# Mutating a nanobody against a SnoaL-like domain-containing protein

Our target is a SnoaL-like domain-containing protein from Gammaproteobacteria: MHKYQKLVAESFEVLFDANQSVDDVRPFFANNYTQWVDGKSLDYDGFFQHVVALKEVIATAHVEFIEFMVEGDTAADIHDVFVTKKNGETLHVRVIAFFTFENNQIASVREMTHLLEGNESDHDLGSRT

Our starting nanobody, numbered sequentially along its chain, is: QVQLVESGGGLVQAGASLRLSCAASGSTFVTASGTMGWYRQAPGKQRELVAAINLDSDKTNYADSVKGRFTISRDRAKNMVYLQMNSLKPEDTAVYYCNFEVFFSFIAEVSWGQGTQVTVSS

Computed backbone of the complex, before any changes:
Amino acid sequence: MHKYQKLVAESFEVLFDANQSVDDVRPFFANNYTQWVDGKSLDYDGFFQHVVALKEVIATAHVEFIEFMVEGDTAADIHDVFVTKKNGETLHVRVIAFFTFENNQIASVREMTHLLEGNESDHDLGSRT
Amino acid sequence: QVQLVESGGGLVQAGASLRLSCAASGSTFVTASGTMGWYRQAPGKQRELVAAINLDSDKTNYADSVKGRFTISRDRAKNMVYLQMNSLKPEDTAVYYCNFEVFFSFIAEVSWGQGTQVTVSS
């Protein structure tokens, strides 16, 4: 596993662990961090407001990497996030993302997200309501 | 950020019904991936989930203590969520809070209303 994939994986483990603090997440991200997610841009401070909310909302999550490719200090991936919220709701989100790295920290993320549900075009025969 | 305004609380007798309303405004994320819910907090107790509804799927969750008595619903056009509370019991006495949550990957938001008091006398 490439060092950048390890860094991203560790950042997800700390990010989604309700027993680890917001401050435990900070070392994974560069001070000049920027992100773009589904058309919205944030800087470091904006992102960490969302980290506060993540710690409040998520009970557990795990990430499965489908693809992870590195060229220089840029990576691109496809990964799945499987979430149980504290309100009992479960979610499965597929993410396609690009990462840049500086000083062994995540310097930027650009991603598109897609909520994967049990809905099918043939009347939801394989899922539960 | 989403703003939430609750209404409909009050004092009622055991066995009565009450309907709470929550109006949501100011969010660009509400309609696609958000969940709205009701929580309650009695004095000296932790805030607990009462009911939630996913705004994309309309799937609902209920606390065991309210199943069969409470119904969460929503009006998509007005961005309103309702909690119909039937067969009220003294143990339902609490401040009821509306919340809105969104999550996708690196984005999460949570918003709370100021709460509305529900008091059920025996």
């Amino acid at each position: 596993m490439h060092k950048y994939q390890k860094l991203v994986a560790e950042s997800f483990e700390v990010l989604f662990d309700a027993n680890q603090s917001v401050d435990d997440v900070r070392p994974f991200f560069a001070n000049n961090y920027t992100q773009w997610v589904d058309g919205k841009s944030l800087d470091y401070d904006g992102f960490f407001q969302h980290v506060v909310a993540l710690k409040e909302v998520i009970a557990t999550a795990h990430v499965e990497f489908i693809e992870f490719m590195v060229e220089g200090d840029t990576a691109a991936d496809i990964h799945d996030v499987f979430v149980t919220k504290k309100n009992g709701e479960t979610l499965h989100v597929r993410v396609i993302a690009f990462f840049t790295f500086e000083n062994n920290q995540i310097a930027s993320v650009r991603e598109m997200t897609h909520l994967l549900e049990g809905n099918e075009s043939d009347h939801d025969l394989g899922s539960r309501t | 950020q989403v703003q939430l305004v609750e209404s409909g609380g009050g004092l009622v007798q055991a066995g009565a019904s009450l309907r709470l309303s929550c109006a949501a405004s100011g969010s660009t994320f509400v309609t696609a991936s958000g969940t709205m819910g009701w929580y309650r907090q009695a004095p000296g107790k932790q805030r607990e989930l009462v009911a939630a509804i996913n705004l994309d799927s309309d799937k609902t969750n209920y606390a065991d203590s309210v199943k069969g008595r409470f119904t969460i619903s929503r009006d998509r056009a007005k961005n309103m969520v309702y909690l119909q509370m039937n067969s009220l019991k003294p143990e339902d006495t609490a401040v009821y809070y509306c919340n809105f949550e969104v999550f996708f990957s690196f984005i999460a938001e949570v918003s709370w209303g100021q709460g509305t008091q529900v008091t059920v006398s025996s």

Every structure and binding outcome here is a computed prediction, and nothing has been measured.

1. With Thr35→Ile in CDR1 and Asn54→Val in CDR2, the binder's predicted association with the target deteriorates sharply. Both original residues hydrogen-bond to the target's Glu89. Their hydrocarbon replacements cannot, which may be why this variant finds no reliable placement. The starting design remains our baseline, the best design so far.

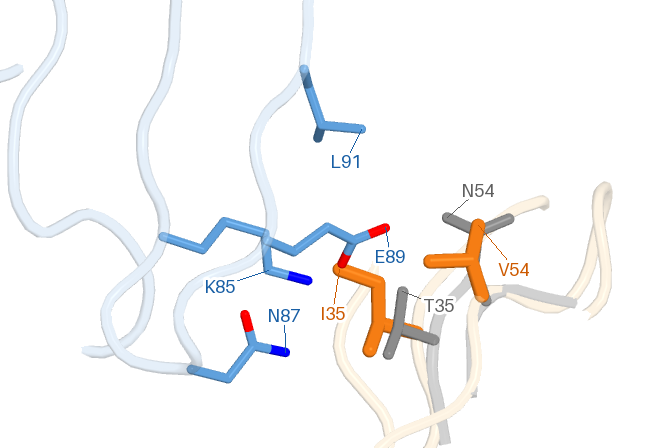
Thr35→Ile and Asn54→Val are overlaid on the earlier pose near target Glu89, with old side chains gray, new ones orange and target residues blue. Here and below, any dashes link polar atoms that lie close in one sampled model; the discussion ignores those that don't recur across predictions.

2. We make a change in CDR3: Phe106→Asn. The predicted outcome is an improvement. Phenylalanine lies against the target's Phe12, Leu15, Phe47 and Val109. Asparagine keeps only Phe47 but adds a hydrogen bond to target Gln35, so a small polar group apparently suits this partly greasy site. This becomes the baseline.

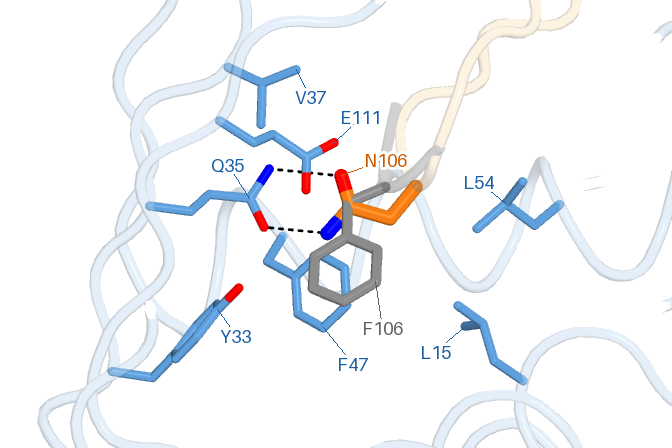
Phe106→Asn is shown with target Leu15, Gln35 and Phe47.

3. Here Ser105→Lys and Ala108→Gly, both in CDR3, lower predicted binding steeply. Serine's hydrogen bond to target Glu111 gives way to a backbone bond with Asp124. Alanine bonds through its backbone to target His50 and rests against Ala53 and Leu54, whereas glycine holds nothing steadily. The binder shifts, and its Phe103 leaves several hydrophobic partners. We keep the baseline.

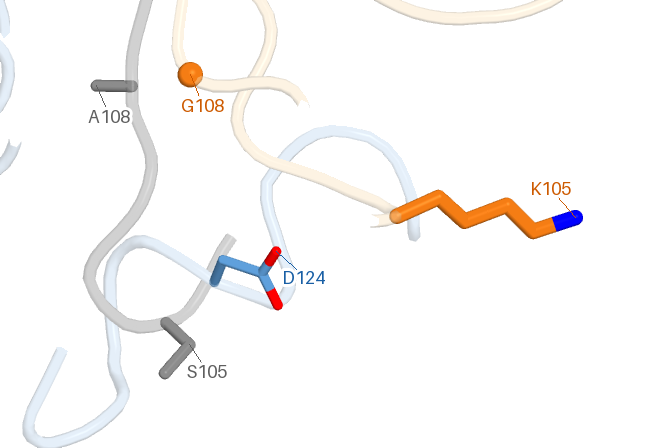
Ser105→Lys and Ala108→Gly appear with target Asp124, the old binder overlaid on the new pose.

4. With Glu101→Gln and Phe103→Tyr in CDR3, modelled association becomes much weaker, and no dependable pose emerges. In the baseline, Glu101 forms a salt bridge with target Lys85, while Phe103 nestles among target Phe16, Leu54, Ile58, Val83 and Leu91. Losing the charge or bringing a hydroxyl into that oily pocket could each be costly. We drop both.

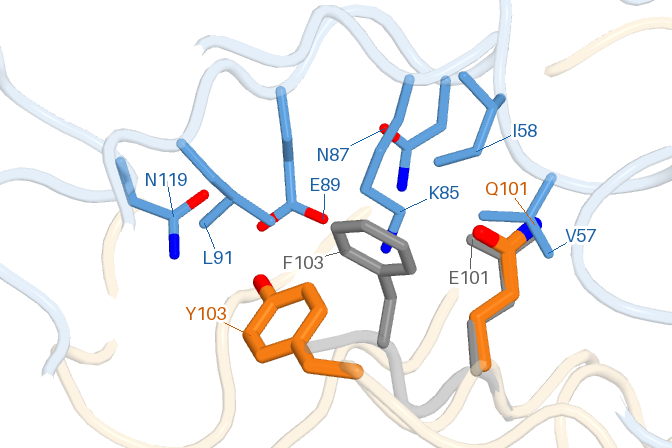
Glu101→Gln and Phe103→Tyr are overlaid on the earlier pose near target Ile58, Lys85 and Leu91.

5. The same positions change again: Glu101→Val and Phe103→Trp. The computed outcome is a large decline, again without a trustworthy pose. Valine cannot bridge to target Lys85, and tryptophan may crowd the pocket. Since both variants remove the charge, we cannot blame the larger rings alone. The baseline stands.

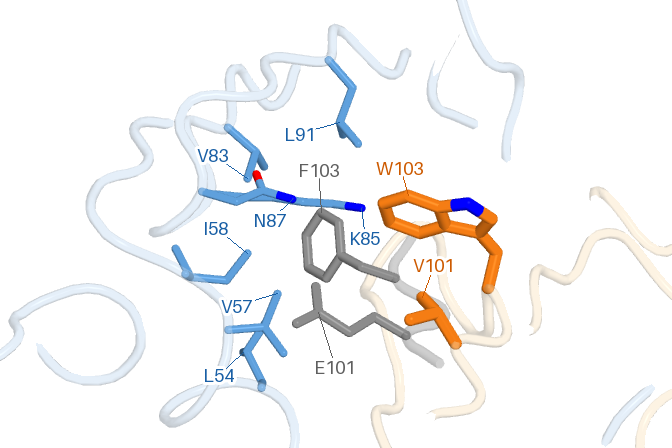
Glu101→Val and Phe103→Trp are shown with target Leu54, Val83 and Lys85.

6. Here Asn61→Ile in CDR2 and Glu109→Ser in CDR3 greatly lower expected binding. Asn61 only grazes the target's Asn87 and Glu89, and Glu109 leans on its His50. Those modest contacts do not readily explain why the variant cannot be placed reliably. Neither mutation is kept.

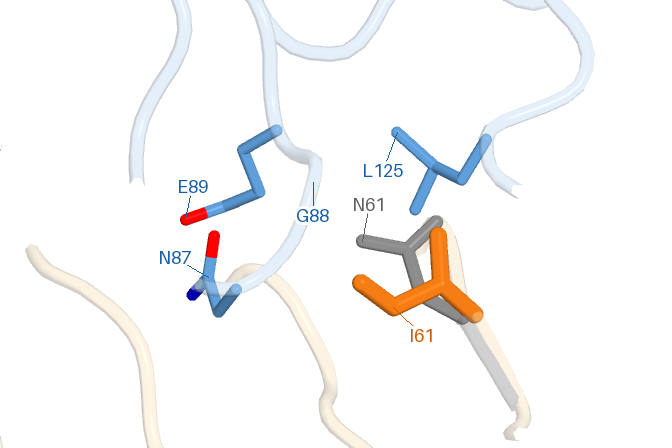
Asn61→Ile is overlaid on the earlier pose near target Asn87, Gly88 and Glu89.

7. With Asn54→Lys and Lys59→Thr in CDR2, predicted association falls markedly. You might expect lysine to pair with target Glu89, but it merely brushes it, and asparagine's hydrogen bond is gone. Position 59 goes from no lasting contact to a faint one with target Ser121. The lost bond is the likelier cause, and we stay with the baseline.

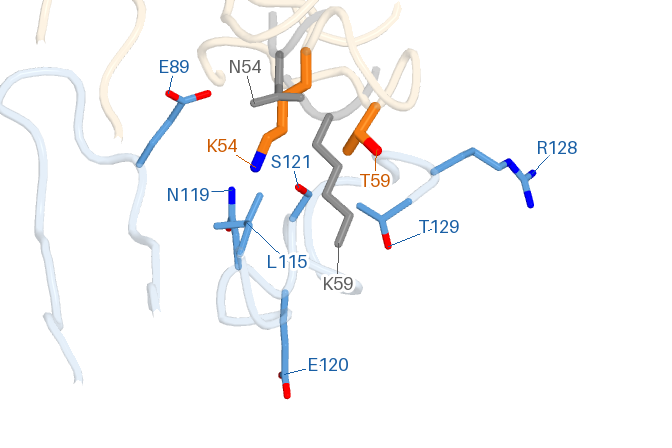
Asn54→Lys and Lys59→Thr are shown with target Glu89 and Ser121.

8. We make two changes: Thr35→Ser in CDR1 and Phe104→Arg in CDR3. The outcome for modelled binding is an improvement. Serine retains threonine's hydrogen bond to target Glu89 and also reaches Lys85 and Asn87, perhaps because it lacks the methyl group. Phe104 hardly meets target Thr113, whereas arginine forms a salt bridge with Asp38. Either could be responsible, and both enter the baseline.

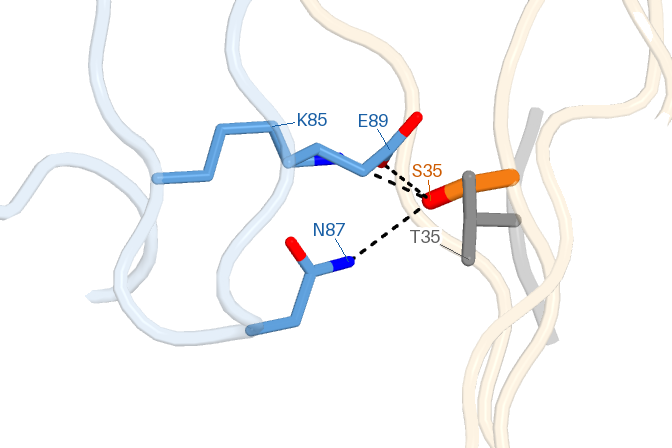
Thr35→Ser is shown with target Lys85, Asn87 and Glu89.

9. Here Ser35→Asp and Asn106→Ala lower predicted binding severely. Aspartate gains a salt bridge to target Lys85 and still bonds to Asn87, but it sets a negative charge beside Glu89, formerly a hydrogen-bond partner. Alanine loses the bond to target Gln35 and only skims Phe47. Repulsion and lost contact plausibly outweigh the new bridge, and the baseline holds.

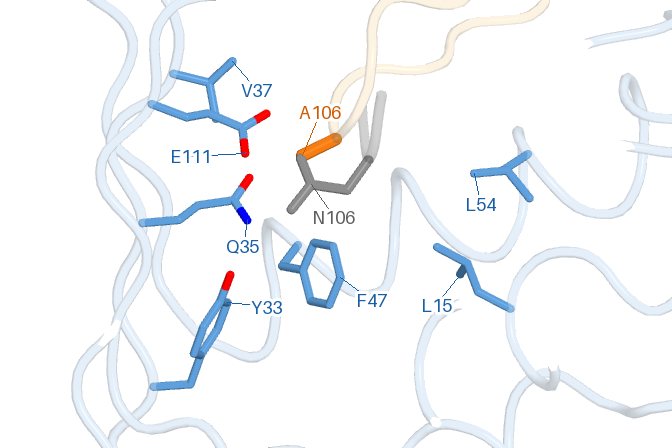
Asn106→Ala is shown with target Gln35, Phe47 and Glu111.

10. With Asn54→Asp and Asp56→Trp in CDR2, computed association deteriorates badly. Tryptophan lies against target Leu115 and Glu117, where Asp56 had just a glancing contact with Leu115. But position 54 trades its hydrogen bond to target Glu89 for like charges at close range, which probably matters more. We discard the pair.

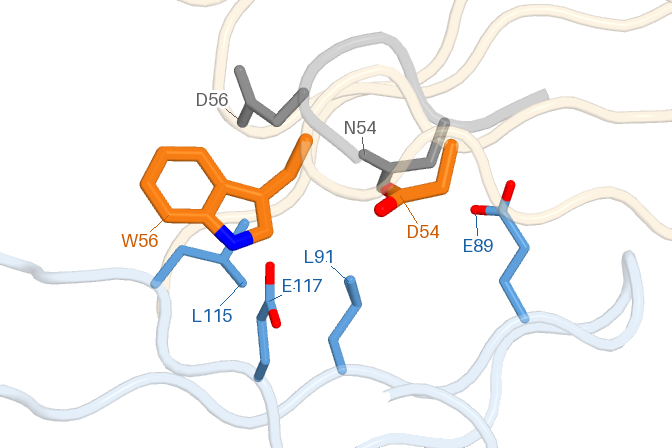
Asn54→Asp and Asp56→Trp are shown with target Glu89, Leu115 and Glu117.

11. We change Asn61→Gly and Ala108→Leu. The expected outcome is a steep decline. Glycine gives up asparagine's contact with target Gly88. Leucine touches target Leu54 and Lys85 but loses alanine's hold on His50 and Ala53, and the binder moves. There may be too little room for leucine against this helix. The baseline is unchanged.

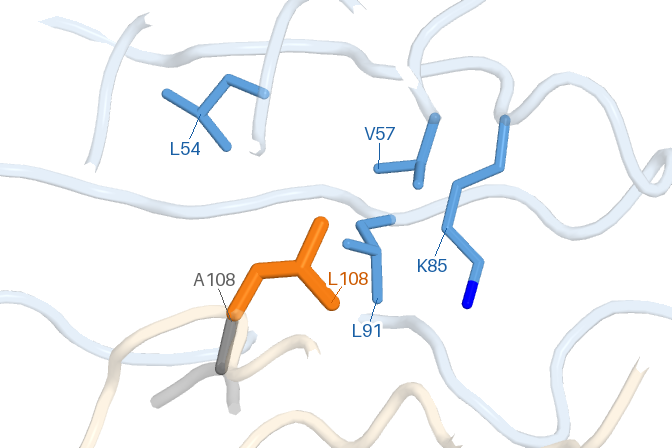
Ala108→Leu appears with target Leu54 and Lys85, the old binder overlaid on the new pose.

12. Here Glu101→Ala and Ile107→Val in CDR3 lower predicted binding drastically, leaving no credible pose. Valine shortens a side chain that sits against target Val37 and His50, and alanine removes the bridge to Lys85. Every variant lacking Glu101 so far has lost its pose, which points to that bridge, though each carries a second mutation. We keep neither.

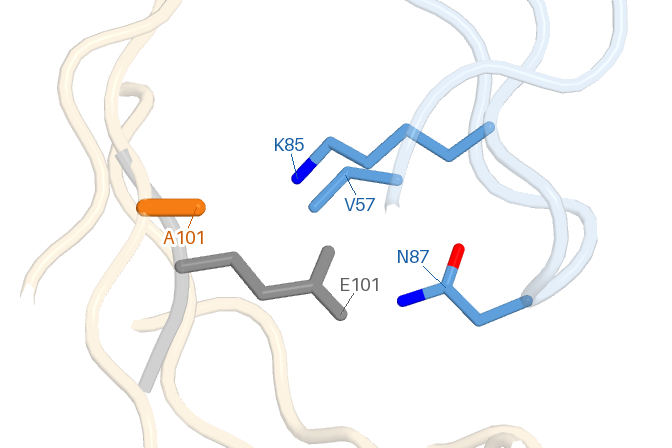
Glu101→Ala is shown with target Val57, Lys85 and Asn87.

13. With Ser33→Asn in CDR1 and Phe103→Met in CDR3, modelled association improves. Asparagine settles against target Leu115, which serine scarcely reaches. Methionine keeps target Phe16, Leu54, Ile58 and Val83, giving up Leu91 and Val93 but adding Val57; its flexible chain may fit the pocket more easily. The binder's Phe29 also gains contacts with target Lys40 and Leu42. We cannot divide the credit, and both mutations join the baseline.

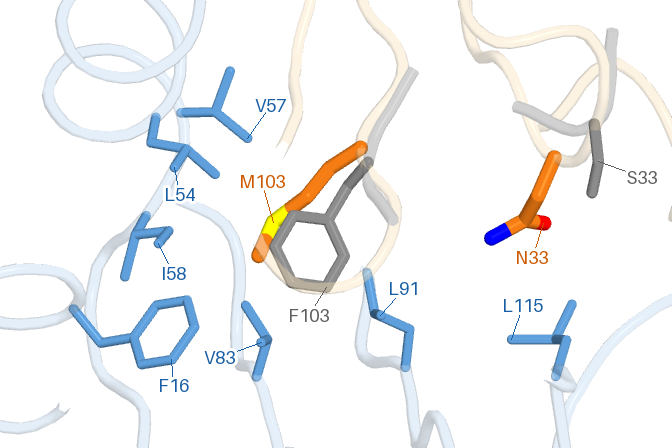
Ser33→Asn and Phe103→Met are shown with target Phe16, Leu54, Val57 and Leu115.

14. We make two changes in CDR1: Val30→Ala and Ser35→Asn. The predicted outcome is a decline. Alanine loses valine's light touch on target Lys40, and neighboring Phe29 loosens its grip. Asparagine still bonds to target Glu89 but no longer to Lys85 or Asn87, suggesting that serine's short reach fits better. The baseline stays.

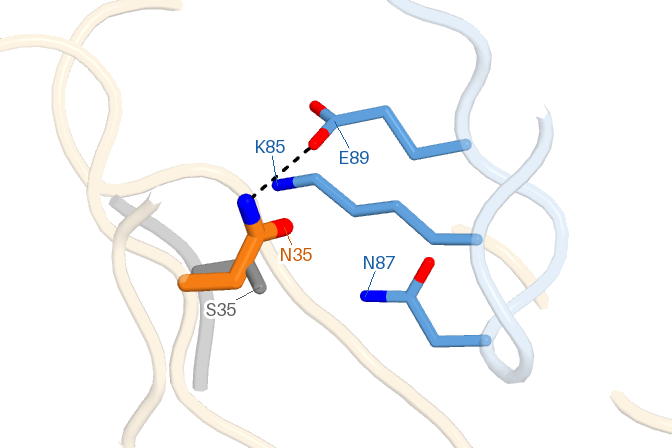
Ser35→Asn is shown with target Lys85, Asn87 and Glu89.

15. Here Ala108→Tyr, on its own, lowers computed binding sharply. Tyrosine meets target Leu54 and Val57 and hydrogen-bonds to Asp122, but the backbone bond to His50 disappears. The binder shifts, making new contacts elsewhere while its Phe29 leaves target Lys40 and Leu42. Taken with glycine and leucine, this suggests that alanine's size sets the loop's position. We retain alanine.

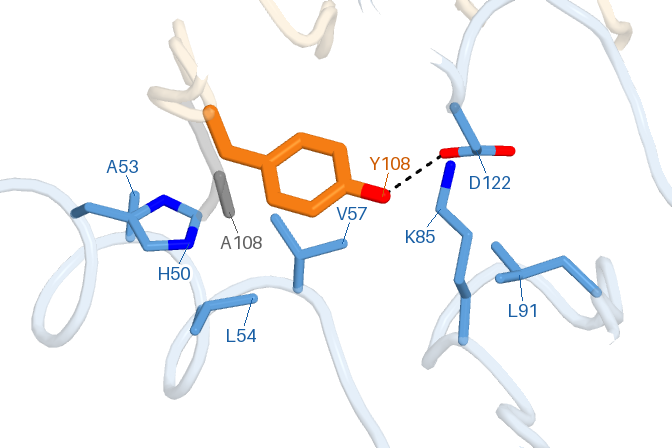
Ala108→Tyr is shown with target His50, Leu54, Val57 and Asp122.

16. With Phe29→Asn in CDR1 and Val110→Trp in CDR3, predicted association weakens greatly. Phe29 bonds through its backbone to target Lys40 and lies against Lys40, Leu42 and His50, while asparagine only just reaches Lys40. Tryptophan touches the same target Ala53 and Glu56 as valine, so its bulk brings no new partner. Losing the Phe29 ring is the likelier cause, and we keep the baseline.

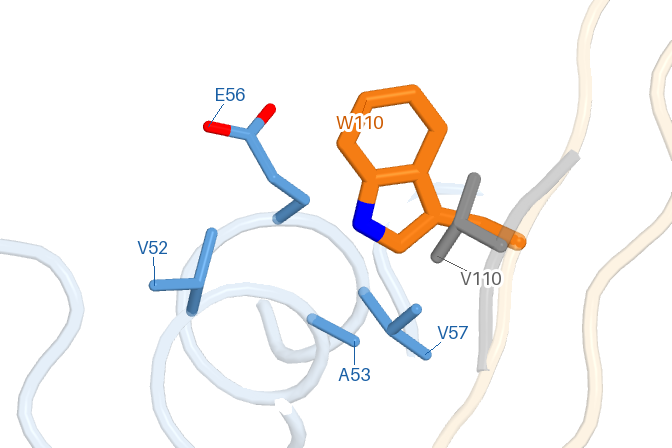
Val110→Trp is shown with target Ala53 and Glu56.

The best design overall is variant 13, carrying Ser33→Asn, Thr35→Ser, Phe103→Met, Phe104→Arg and Phe106→Asn. It is predicted to bind far better than the start, with a confidently modelled interface.

Its sequence is: QVQLVESGGGLVQAGASLRLSCAASGSTFVTANGSMGWYRQAPGKQRELVAAINLDSDKTNYADSVKGRFTISRDRAKNMVYLQMNSLKPEDTAVYYCNFEVMRSNIAEVSWGQGTQVTVSS

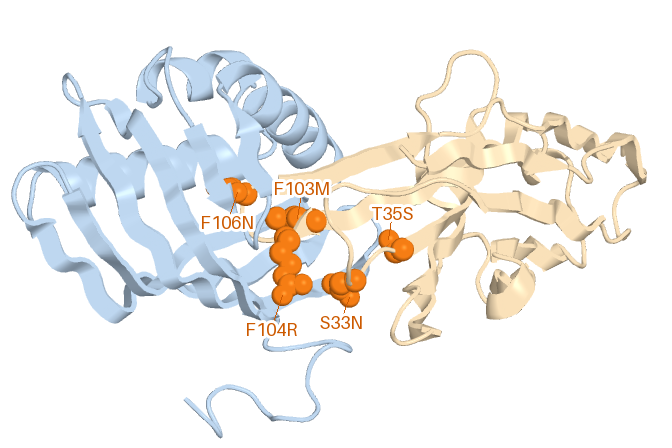
The final complex shows the target in pale blue and the binder in pale orange, with side chains that differ from the start as orange spheres.

So what does this target want? Most mutations come in pairs, so our preferences for single positions are largely inferred. The predictions favor a CDR3 with a flexible hydrophobic residue at 103, in the pocket around target Phe16, Leu54 and Val83. They favor alanine at 108 against the His50 helix, with Ile107 and Val110 nearby. Polar partners complete the loop: Glu101 for target Lys85, Ser105 for Glu111, and Asn106 for Gln35. Arg104 bridges to target Asp38 when introduced, but hydrogen-bonds to Thr113 in the final model.

Outside CDR3, the predictions favor small, neutral hydrogen-bonding residues, Ser35 and Asn54, facing the target's Lys85, Asn87 and Glu89 patch. They also favor an aromatic ring at 29 against target Lys40 and Leu42, and Asn33 beside Leu115.

They argue against charged or purely hydrocarbon side chains at 35 and 54, against removing the charge at 101, and against making 108 larger or smaller. Added bulk at 56 or 110 brings no evident predicted benefit, and new contacts do not appear to make up for displacing the binder from its pose.